Designing a minibinder against a RelE/ParE family toxin

The target is a type II toxin-antitoxin system RelE/ParE family toxin from Phyllobacteriaceae.

Target sequence: MKTSLSPAALADLAEILKLLATESPSAARGFRERFRNVRTLLANYPAVGRQTDDPSLRCVNPGRYPYLVFFEVVGTQVVIMRIMHGARDPRSMPATPS

Starting binder: MKLTKKEKDKIEDKLEDYIFEILEQEAIIESLYKKLQKAYKTDNDPKERKQLEKELKEQEDLRAKTIFKYYKLMKKLQ

Folding the sequences together gives this model.
């Protein structure tokens, strides 16, 4: 399947990369590389995540603690909706009420 | 010689990889810029400021190269 990022997910990715670059350039690079692997996983195995309370939204934890990837299957495409750093997200859903 | 769907999808995947690379490079540039601002405010060691400026220039050059690769590959879809 083809994968893509929503505008919100792209902003999440940019923010996570900024936080990690403060620690070191290698931390930011490592995350970008791991994220590329997540895209490949979802393209090949879109059923791998768990369904959230939103029936259209699935979530995967790619086995390393620092992040959760929320996605939808739209037709024949996987759309990554949000990316949340696990240490900073107390289990909220991407659609946060105000 | 028109691109197949499989060839277009592969090119688009690579383009997205370049976008992620650019985002990483921008994040590092921003971090280096903030460190430079702090170094100027605290009247820090001139050698440290020069090293940070060198690292910033290197990252800006990498970003420029990645942007060029992105647009060069993008032209294959047109």
């Amino acid at each position: 399947m083809k994968t893509s990022l929503s505008p919100a997910a792209l902003a999440d990715l940019a923010e996570i990369l900024k936080l990690l670059a403060t620690e070191s350039p290698s931390a930011a690079r490592g995350f970008r590389e791991r994220f590329r692997n997540v895209r490949t996983l979802l393209a090949n195995y879109p059923a791998v995540g768990r369904q959230t309370d939103d029936p259209s939204l699935r979530c995967v934890n790619p086995g390393r603690y620092p992040y959760l990837v929320f996605f939808e299957v739209v037709g024949t495409q996987v759309v990554i909706m949000r990316i949340m750093h696990g240490a900073r997200d107390p289990r909220s859903m991407p659609a946060t009420p105000s | 010689m028109k691109l197949t769907k499989k060839e277009k999808d592969k090119i688009e995947d690579k383009l997205e990889d370049y976008i992620f690379e650019i985002l990483e490079q921008e994040a590092i540039i921003e971090s280096l810029y903030k460190k430079l601002q702090k170094a100027y405010k605290t009247d820090n060691d001139p050698k440290e400021r020069k090293q940070l400026e060198k690292e910033l220039k290197e990252q800006e050059d990498l970003r420029a190269k990645t942007i060029f690769k992105y647009y060069k590959l993008m032209k294959k879809l047109q």

All structures and effects of replacements described here are computed predictions, not measurements.

1. Problem: Is Ala27Gln predicted to compromise binding relative to the starting binder? Solution: Yes, severely. Ala27, in the binder's first helix, rests against target Leu17 and Lys18; with glutamine, no reliable complex emerges. The site probably suits a compact, nonpolar side chain. The starting sequence remains the working design.

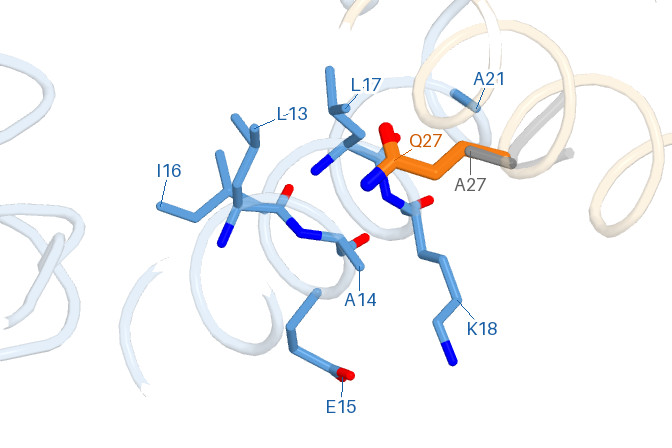
Ala27Gln overlaid on the earlier pose near target Leu17 and Lys18, with the old side chain gray, the new one orange and target residues blue. In every panel, a dashed line is a polar contact in that particular model; some don't hold up in repeat predictions, and the text doesn't count them.

2. Problem: What is the predicted binding consequence of Leu23Trp? Solution: Greatly reduced binding. The binder's Leu23 lies against Leu13 and Ala14 on a target helix, whereas the tryptophan design has no dependable placement. Both side chains are hydrophobic, so shape and bulk are the likely difficulty.

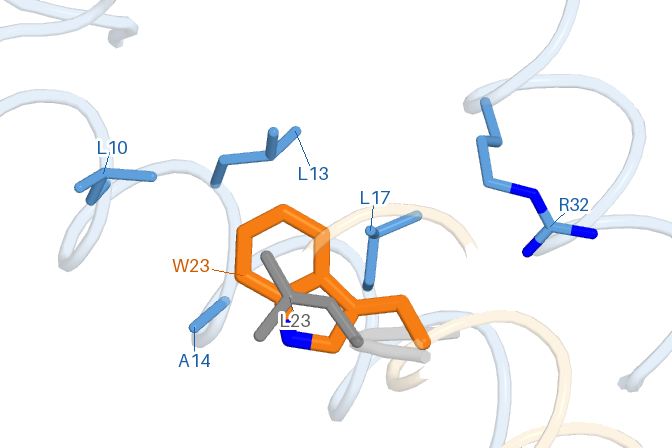
Leu23Trp beside target Leu10, Leu13, Ala14 and Leu17.

3. Problem: Up, down or flat: where does Glu21Lys send predicted binding? Solution: Far down. The binder's Glu21 lies alongside target Arg32, and with lysine the docking becomes uncertain. Placing a positive charge beside arginine plausibly causes repulsion.

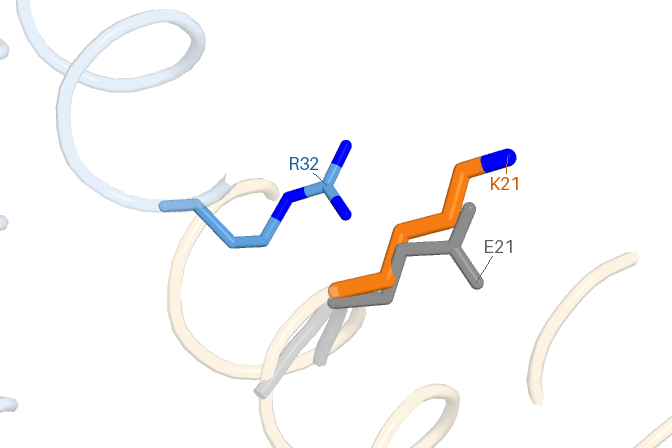
Glu21Lys beside target Arg32.

4. Problem: How does Ile28Leu look for predicted binding? Solution: Very poor. The binder's Ile28 touches target Pro25, and the leucine design finds no convincing fit. Moving a branch along the side chain may spoil the packing, but this contact hardly explains so large an effect.

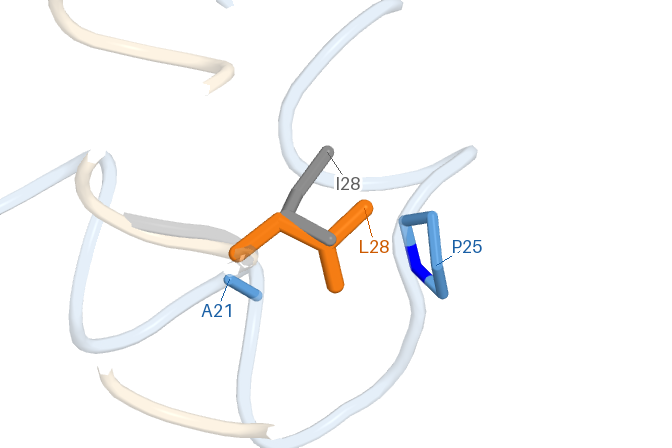
Ile28Leu overlaid on the earlier pose, near target Ala21 and Pro25.

5. Problem: Suppose Asp17Pro were present. Would we expect a poorer binder? Solution: Yes, a much poorer one. The binder's Asp17 forms salt bridges with target Arg36 and Arg39; with proline, no trustworthy arrangement appears. Proline removes the charge and lacks the backbone NH that a helix needs, and either could be responsible.

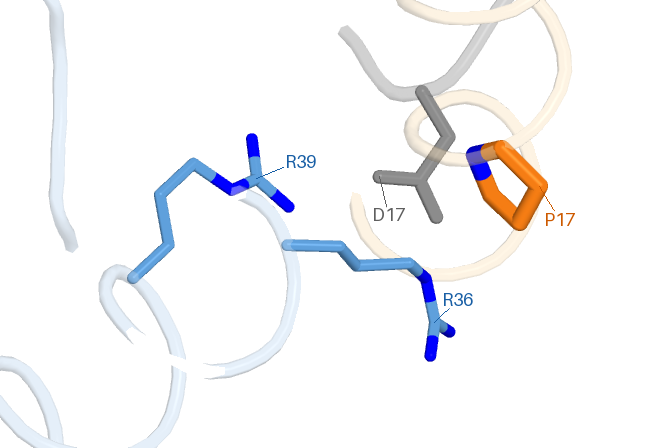
Asp17Pro overlaid on the earlier pose, near target Arg36 and Arg39.

6. Problem: Is the Glu24His design predicted to bind more tightly or more loosely than the working design? Solution: Far more loosely. The binder's Glu24 touches target Ala28 and pairs with Arg29 and Arg32. Histidine, usually neutral, presumably cannot replace that attraction, and the model is left unsure of the complex.

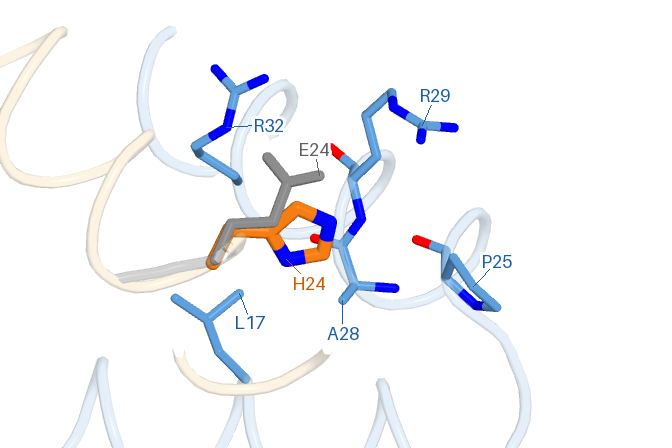
Glu24His overlaid on the earlier pose, near target Ala28, Arg29 and Arg32.

7. Problem: Does Ala27Asn compromise predicted binding? Solution: Yes, badly. The binder's alanine contact with target Leu17 and Lys18 gives way to an uncertain placement. Asparagine is shorter than glutamine but still polar, and apparently no better a substitute for a methyl group.

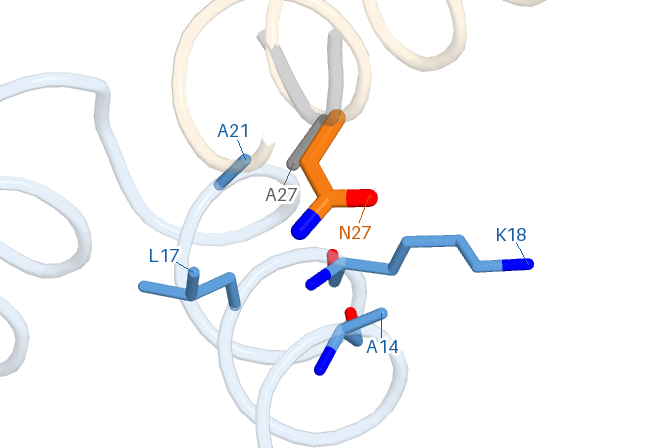
Ala27Asn overlaid on the earlier pose, near target Leu17 and Lys18.

8. Problem: In a phrase, what should we expect from Leu23Gln? Solution: Much weaker predicted binding. Glutamine is close to leucine in size, yet the binder no longer settles reliably on the target. Its amide probably suits the nonpolar surface of target Leu13 and Ala14 poorly.

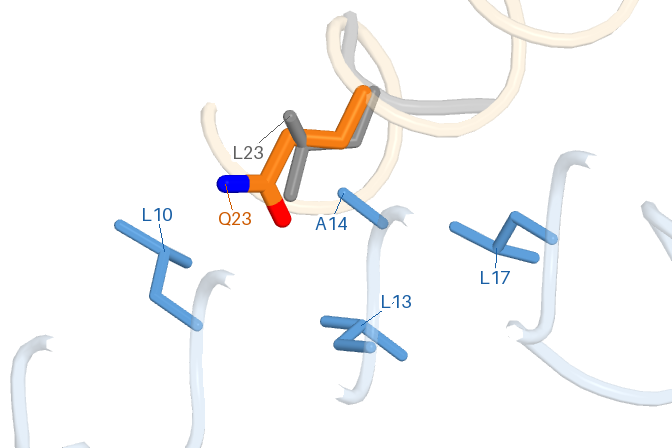
Leu23Gln overlaid on the earlier pose, near target Leu13 and Ala14.

9. Problem: Does computed binding go up, go down or stay flat with Ser31Ala? Solution: Up, by a large margin. The binder's Ser31 touches target Ala21 and hydrogen-bonds to its backbone. Alanine gives up the bond but keeps the packing. Its greater helix preference and nonpolar surface may outweigh that loss. Ser31Ala enters the working design.

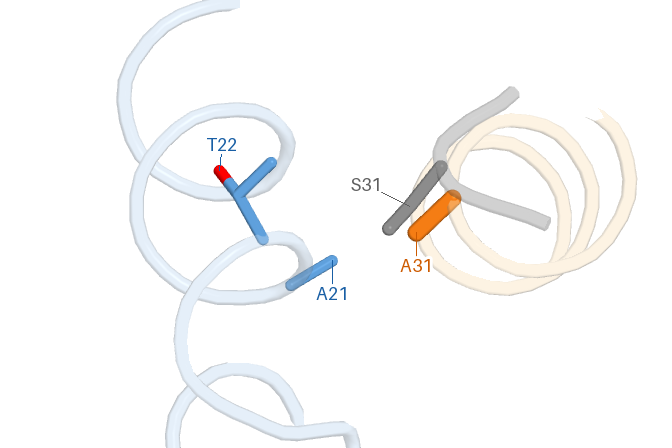
Ser31Ala beside target Ala21 and Thr22.

10. Problem: What is the outlook for binding with Ala27Gly? Solution: Poor; predicted binding deteriorates sharply, and no credible complex is found. Glycine removes the binder's methyl group facing target Leu17 and Lys18 and tends to loosen helices. Smallness alone seems insufficient here.

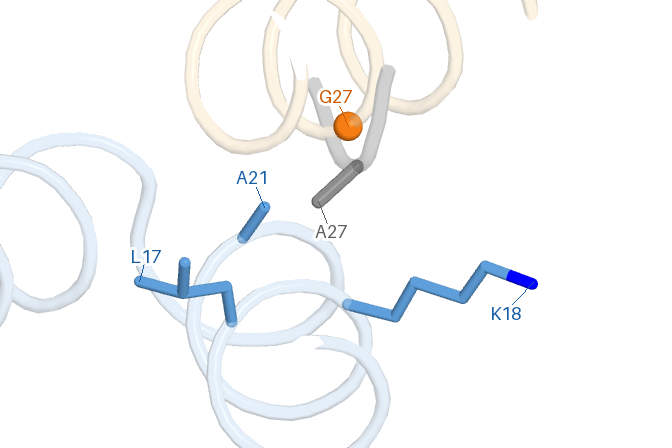
Ala27Gly beside target Leu17, Lys18 and Ala21.

11. Problem: If the working design carried Glu21Asp, would its predicted binding be poorer? Solution: No, better. Where the binder's glutamate merely rests on target Arg32, aspartate forms salt bridges with Arg32 and Arg36. Binder Asp17 also gains a salt bridge and a backbone hydrogen bond to Arg32, while Glu24 loses its bridge to that arginine. The shorter side chain appears to position its charge better. Glu21Asp is carried forward.

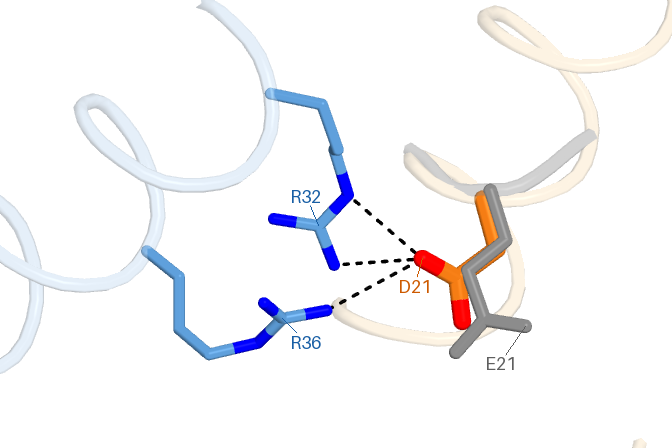
Glu21Asp beside target Arg32 and Arg36.

12. Problem: Is predicted binding tighter or looser with Leu23Tyr? Solution: Much looser. The binder's leucine fits against target Leu13 and Ala14, but tyrosine yields no secure docking. Together with tryptophan and glutamine, this suggests a site that needs both moderate size and hydrophobic character.

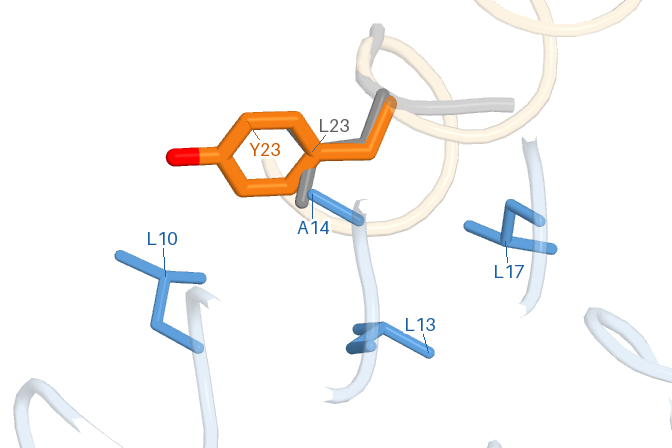
Leu23Tyr overlaid on the earlier pose, near target Leu13 and Ala14.

13. Problem: Is Phe20Leu expected to compromise binding? Solution: No, it roughly matches the working design. The binder's Phe20 spans target Leu5, Leu10, Leu13, Arg32, Phe35 and Arg39. Leucine loses Leu5 and Leu10 but keeps the rest. Binder Glu16 meanwhile gains packing against target Ser4 and Arg39 and a hydrogen bond to the Leu5 backbone, which may compensate. Phe20 stays.

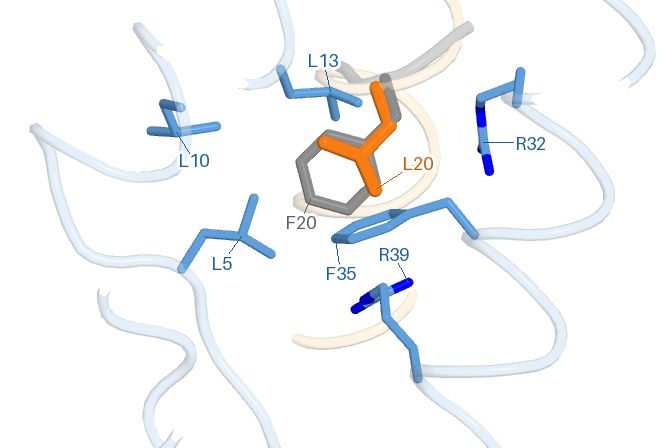
Phe20Leu among target Leu5, Leu10, Leu13, Arg32, Phe35 and Arg39.

14. Problem: How would we summarise the computed effect of Phe20Glu? Solution: Greatly reduced binding, with no well-defined complex. Although target Arg32 and Arg39 are close, the binder's phenylalanine also covers leucines and Phe35. Burying a carboxylate against that hydrophobic patch probably costs more than the arginines repay.

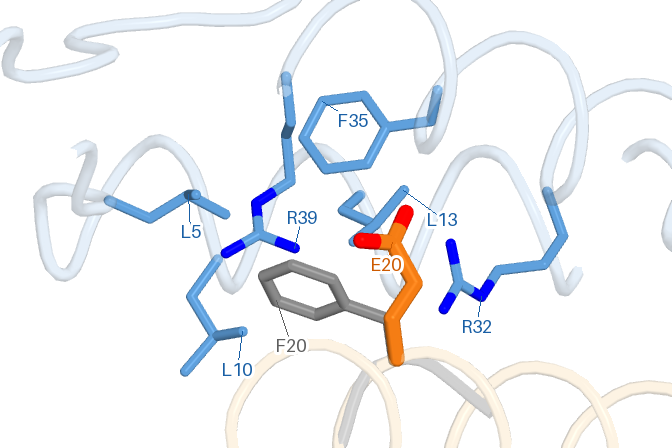
Phe20Glu overlaid on the earlier pose, near target Leu13, Arg32, Phe35 and Arg39.

15. Problem: Up, down or flat: what is the prediction for Asp17Glu? Solution: Up. The binder's glutamate keeps the salt bridges to target Arg32, Arg36 and Arg39 and the backbone hydrogen bond to Arg32. Farther away, binder Asp9 gains a bridge to target Lys2. The local contacts do not explain the gain, though glutamate's greater helix preference might contribute. Asp17Glu joins the working design.

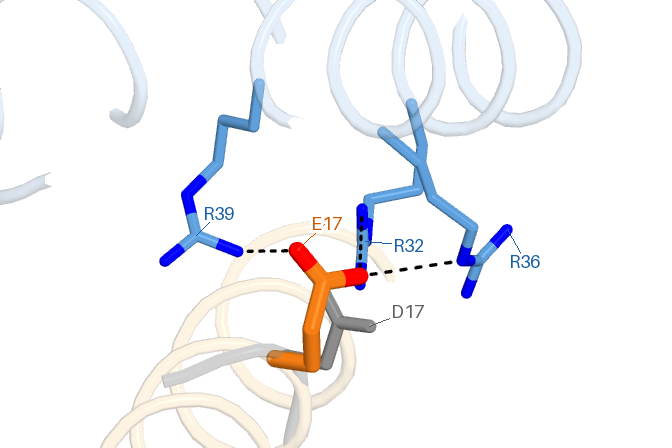
Asp17Glu beside target Arg32, Arg36 and Arg39.

16. Problem: How does Glu12Asp look for binding? Solution: Unremarkable, with predicted binding about the same. Either acid on the binder pairs with Lys2 in a target loop, and binder Glu17 adds packing against target Arg36. A flexible lysine can presumably reach both lengths. Glu12 is retained.

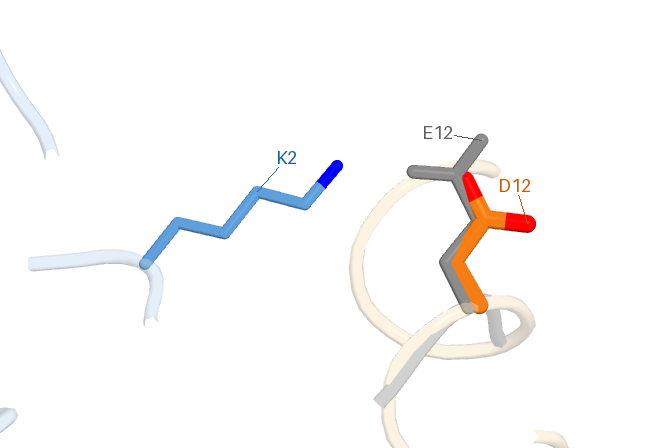
Glu12Asp beside target Lys2.

17. Problem: Suppose we had Glu30Val. Would a poorer binder be predicted? Solution: No, one about as good as before. The binder's Glu30 only grazes target Lys18 in the working design, and valine makes no lasting contact. The bridge from binder Asp9 to target Lys2 also disappears, suggesting that neither interaction matters much. Glu30 remains.

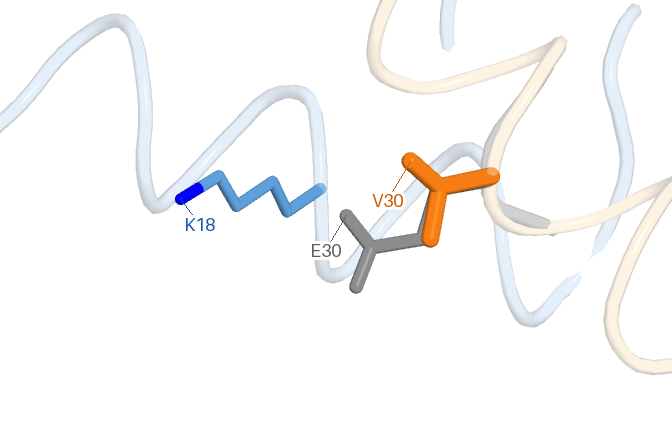
Glu30Val beside target Lys18.

18. Problem: Does Phe20Ile make the modelled binding tighter or looser? Solution: Neither; it is close to that of the working design. Isoleucine keeps target Leu13, Arg32 and Phe35 but loses Leu5, Leu10 and Arg39. Binder Glu16 gains packing against target Ser4 and Leu5 and a hydrogen bond to the Leu5 backbone. Hydrophobicity seems to matter more here than an aromatic ring. Phe20 is kept.

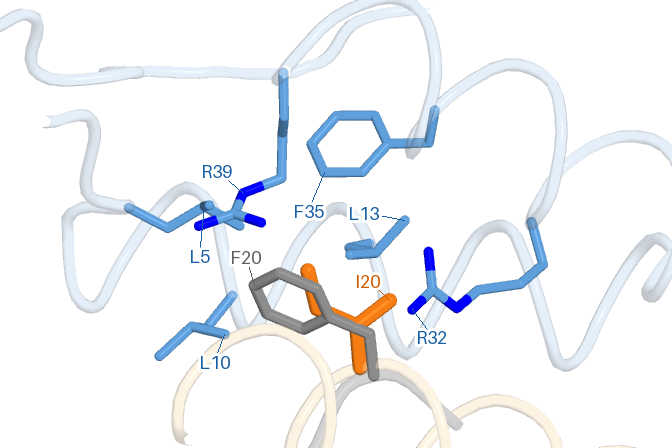
Phe20Ile among target Leu5, Leu10, Leu13, Arg32, Phe35 and Arg39.

19. Problem: Does Asp21Glu compromise predicted binding? Solution: Yes, greatly. The binder's salt bridges from this position to target Arg32 and Arg36 give way to simple packing on Arg32. Binder Glu17 loses its salt bridge and hydrogen bond to Arg32, and binder Leu23 loses target Leu13. Binder Glu24 recovers its Arg32 bridge and touches target Ala28, and Glu17 packs against Arg36, but this apparently falls short. The result largely mirrors design 11 and suggests that length matters even with charge unchanged. Asp21 stays.

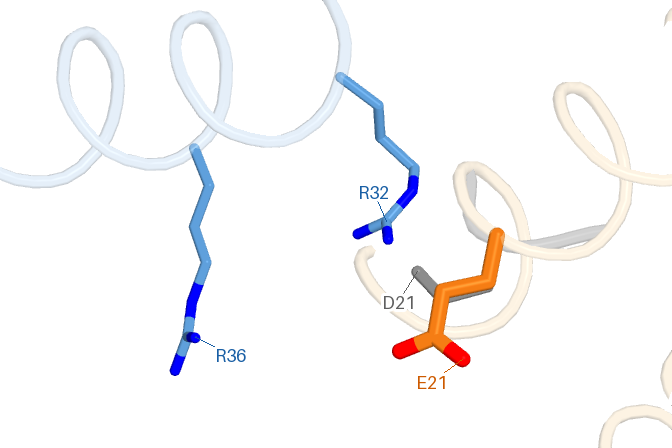
Asp21Glu beside target Arg32 and Arg36.

The best design overall is Asp17Glu/Glu21Asp/Ser31Ala, with a confidently modelled interface and predicted binding far better than at the start.

Final binder: MKLTKKEKDKIEDKLEEYIFDILEQEAIIEALYKKLQKAYKTDNDPKERKQLEKELKEQEDLRAKTIFKYYKLMKKLQ

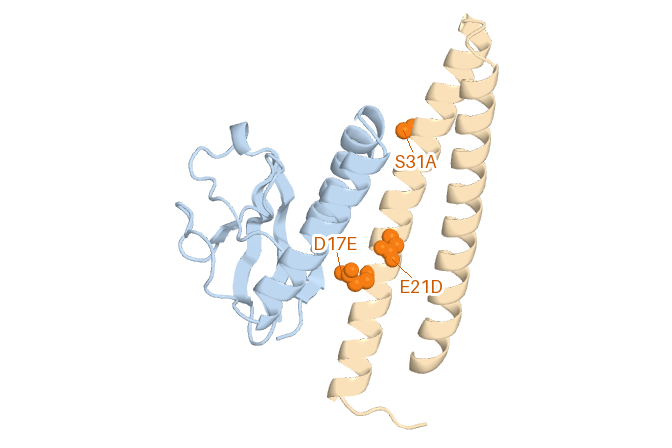
The final complex, with the target pale blue, the binder pale orange and the side chains that differ from the start as orange spheres.

What does this target want from a binder? The predictions favor a single helix that combines acidic side chains with closely fitted nonpolar ones. Binder Glu17, Asp21 and Glu24 face the target's Arg29, Arg32, Arg36 and Arg39, with the longer acid preferred at 17 and the shorter at 21. Binder Asp13 and Glu16 also pair with Arg39, though neither is varied here. Either acid serves at 12, opposite target Lys2, and position 30 seems to contribute little.

For packing, the predictions favor a sizeable hydrophobic residue at binder position 20, against target Leu13 and Phe35, where phenylalanine, leucine and isoleucine perform similarly. They also favor binder Leu23 against target Leu13 and Ala14, Ala27 against Leu17 and Lys18, Ile28 against Pro25, and Ala31 against Ala21. They disfavor proline at 17, glutamate at 20, lysine at 21, large aromatics or glutamine at 23, histidine at 24, amides or glycine at 27, and even leucine at 28.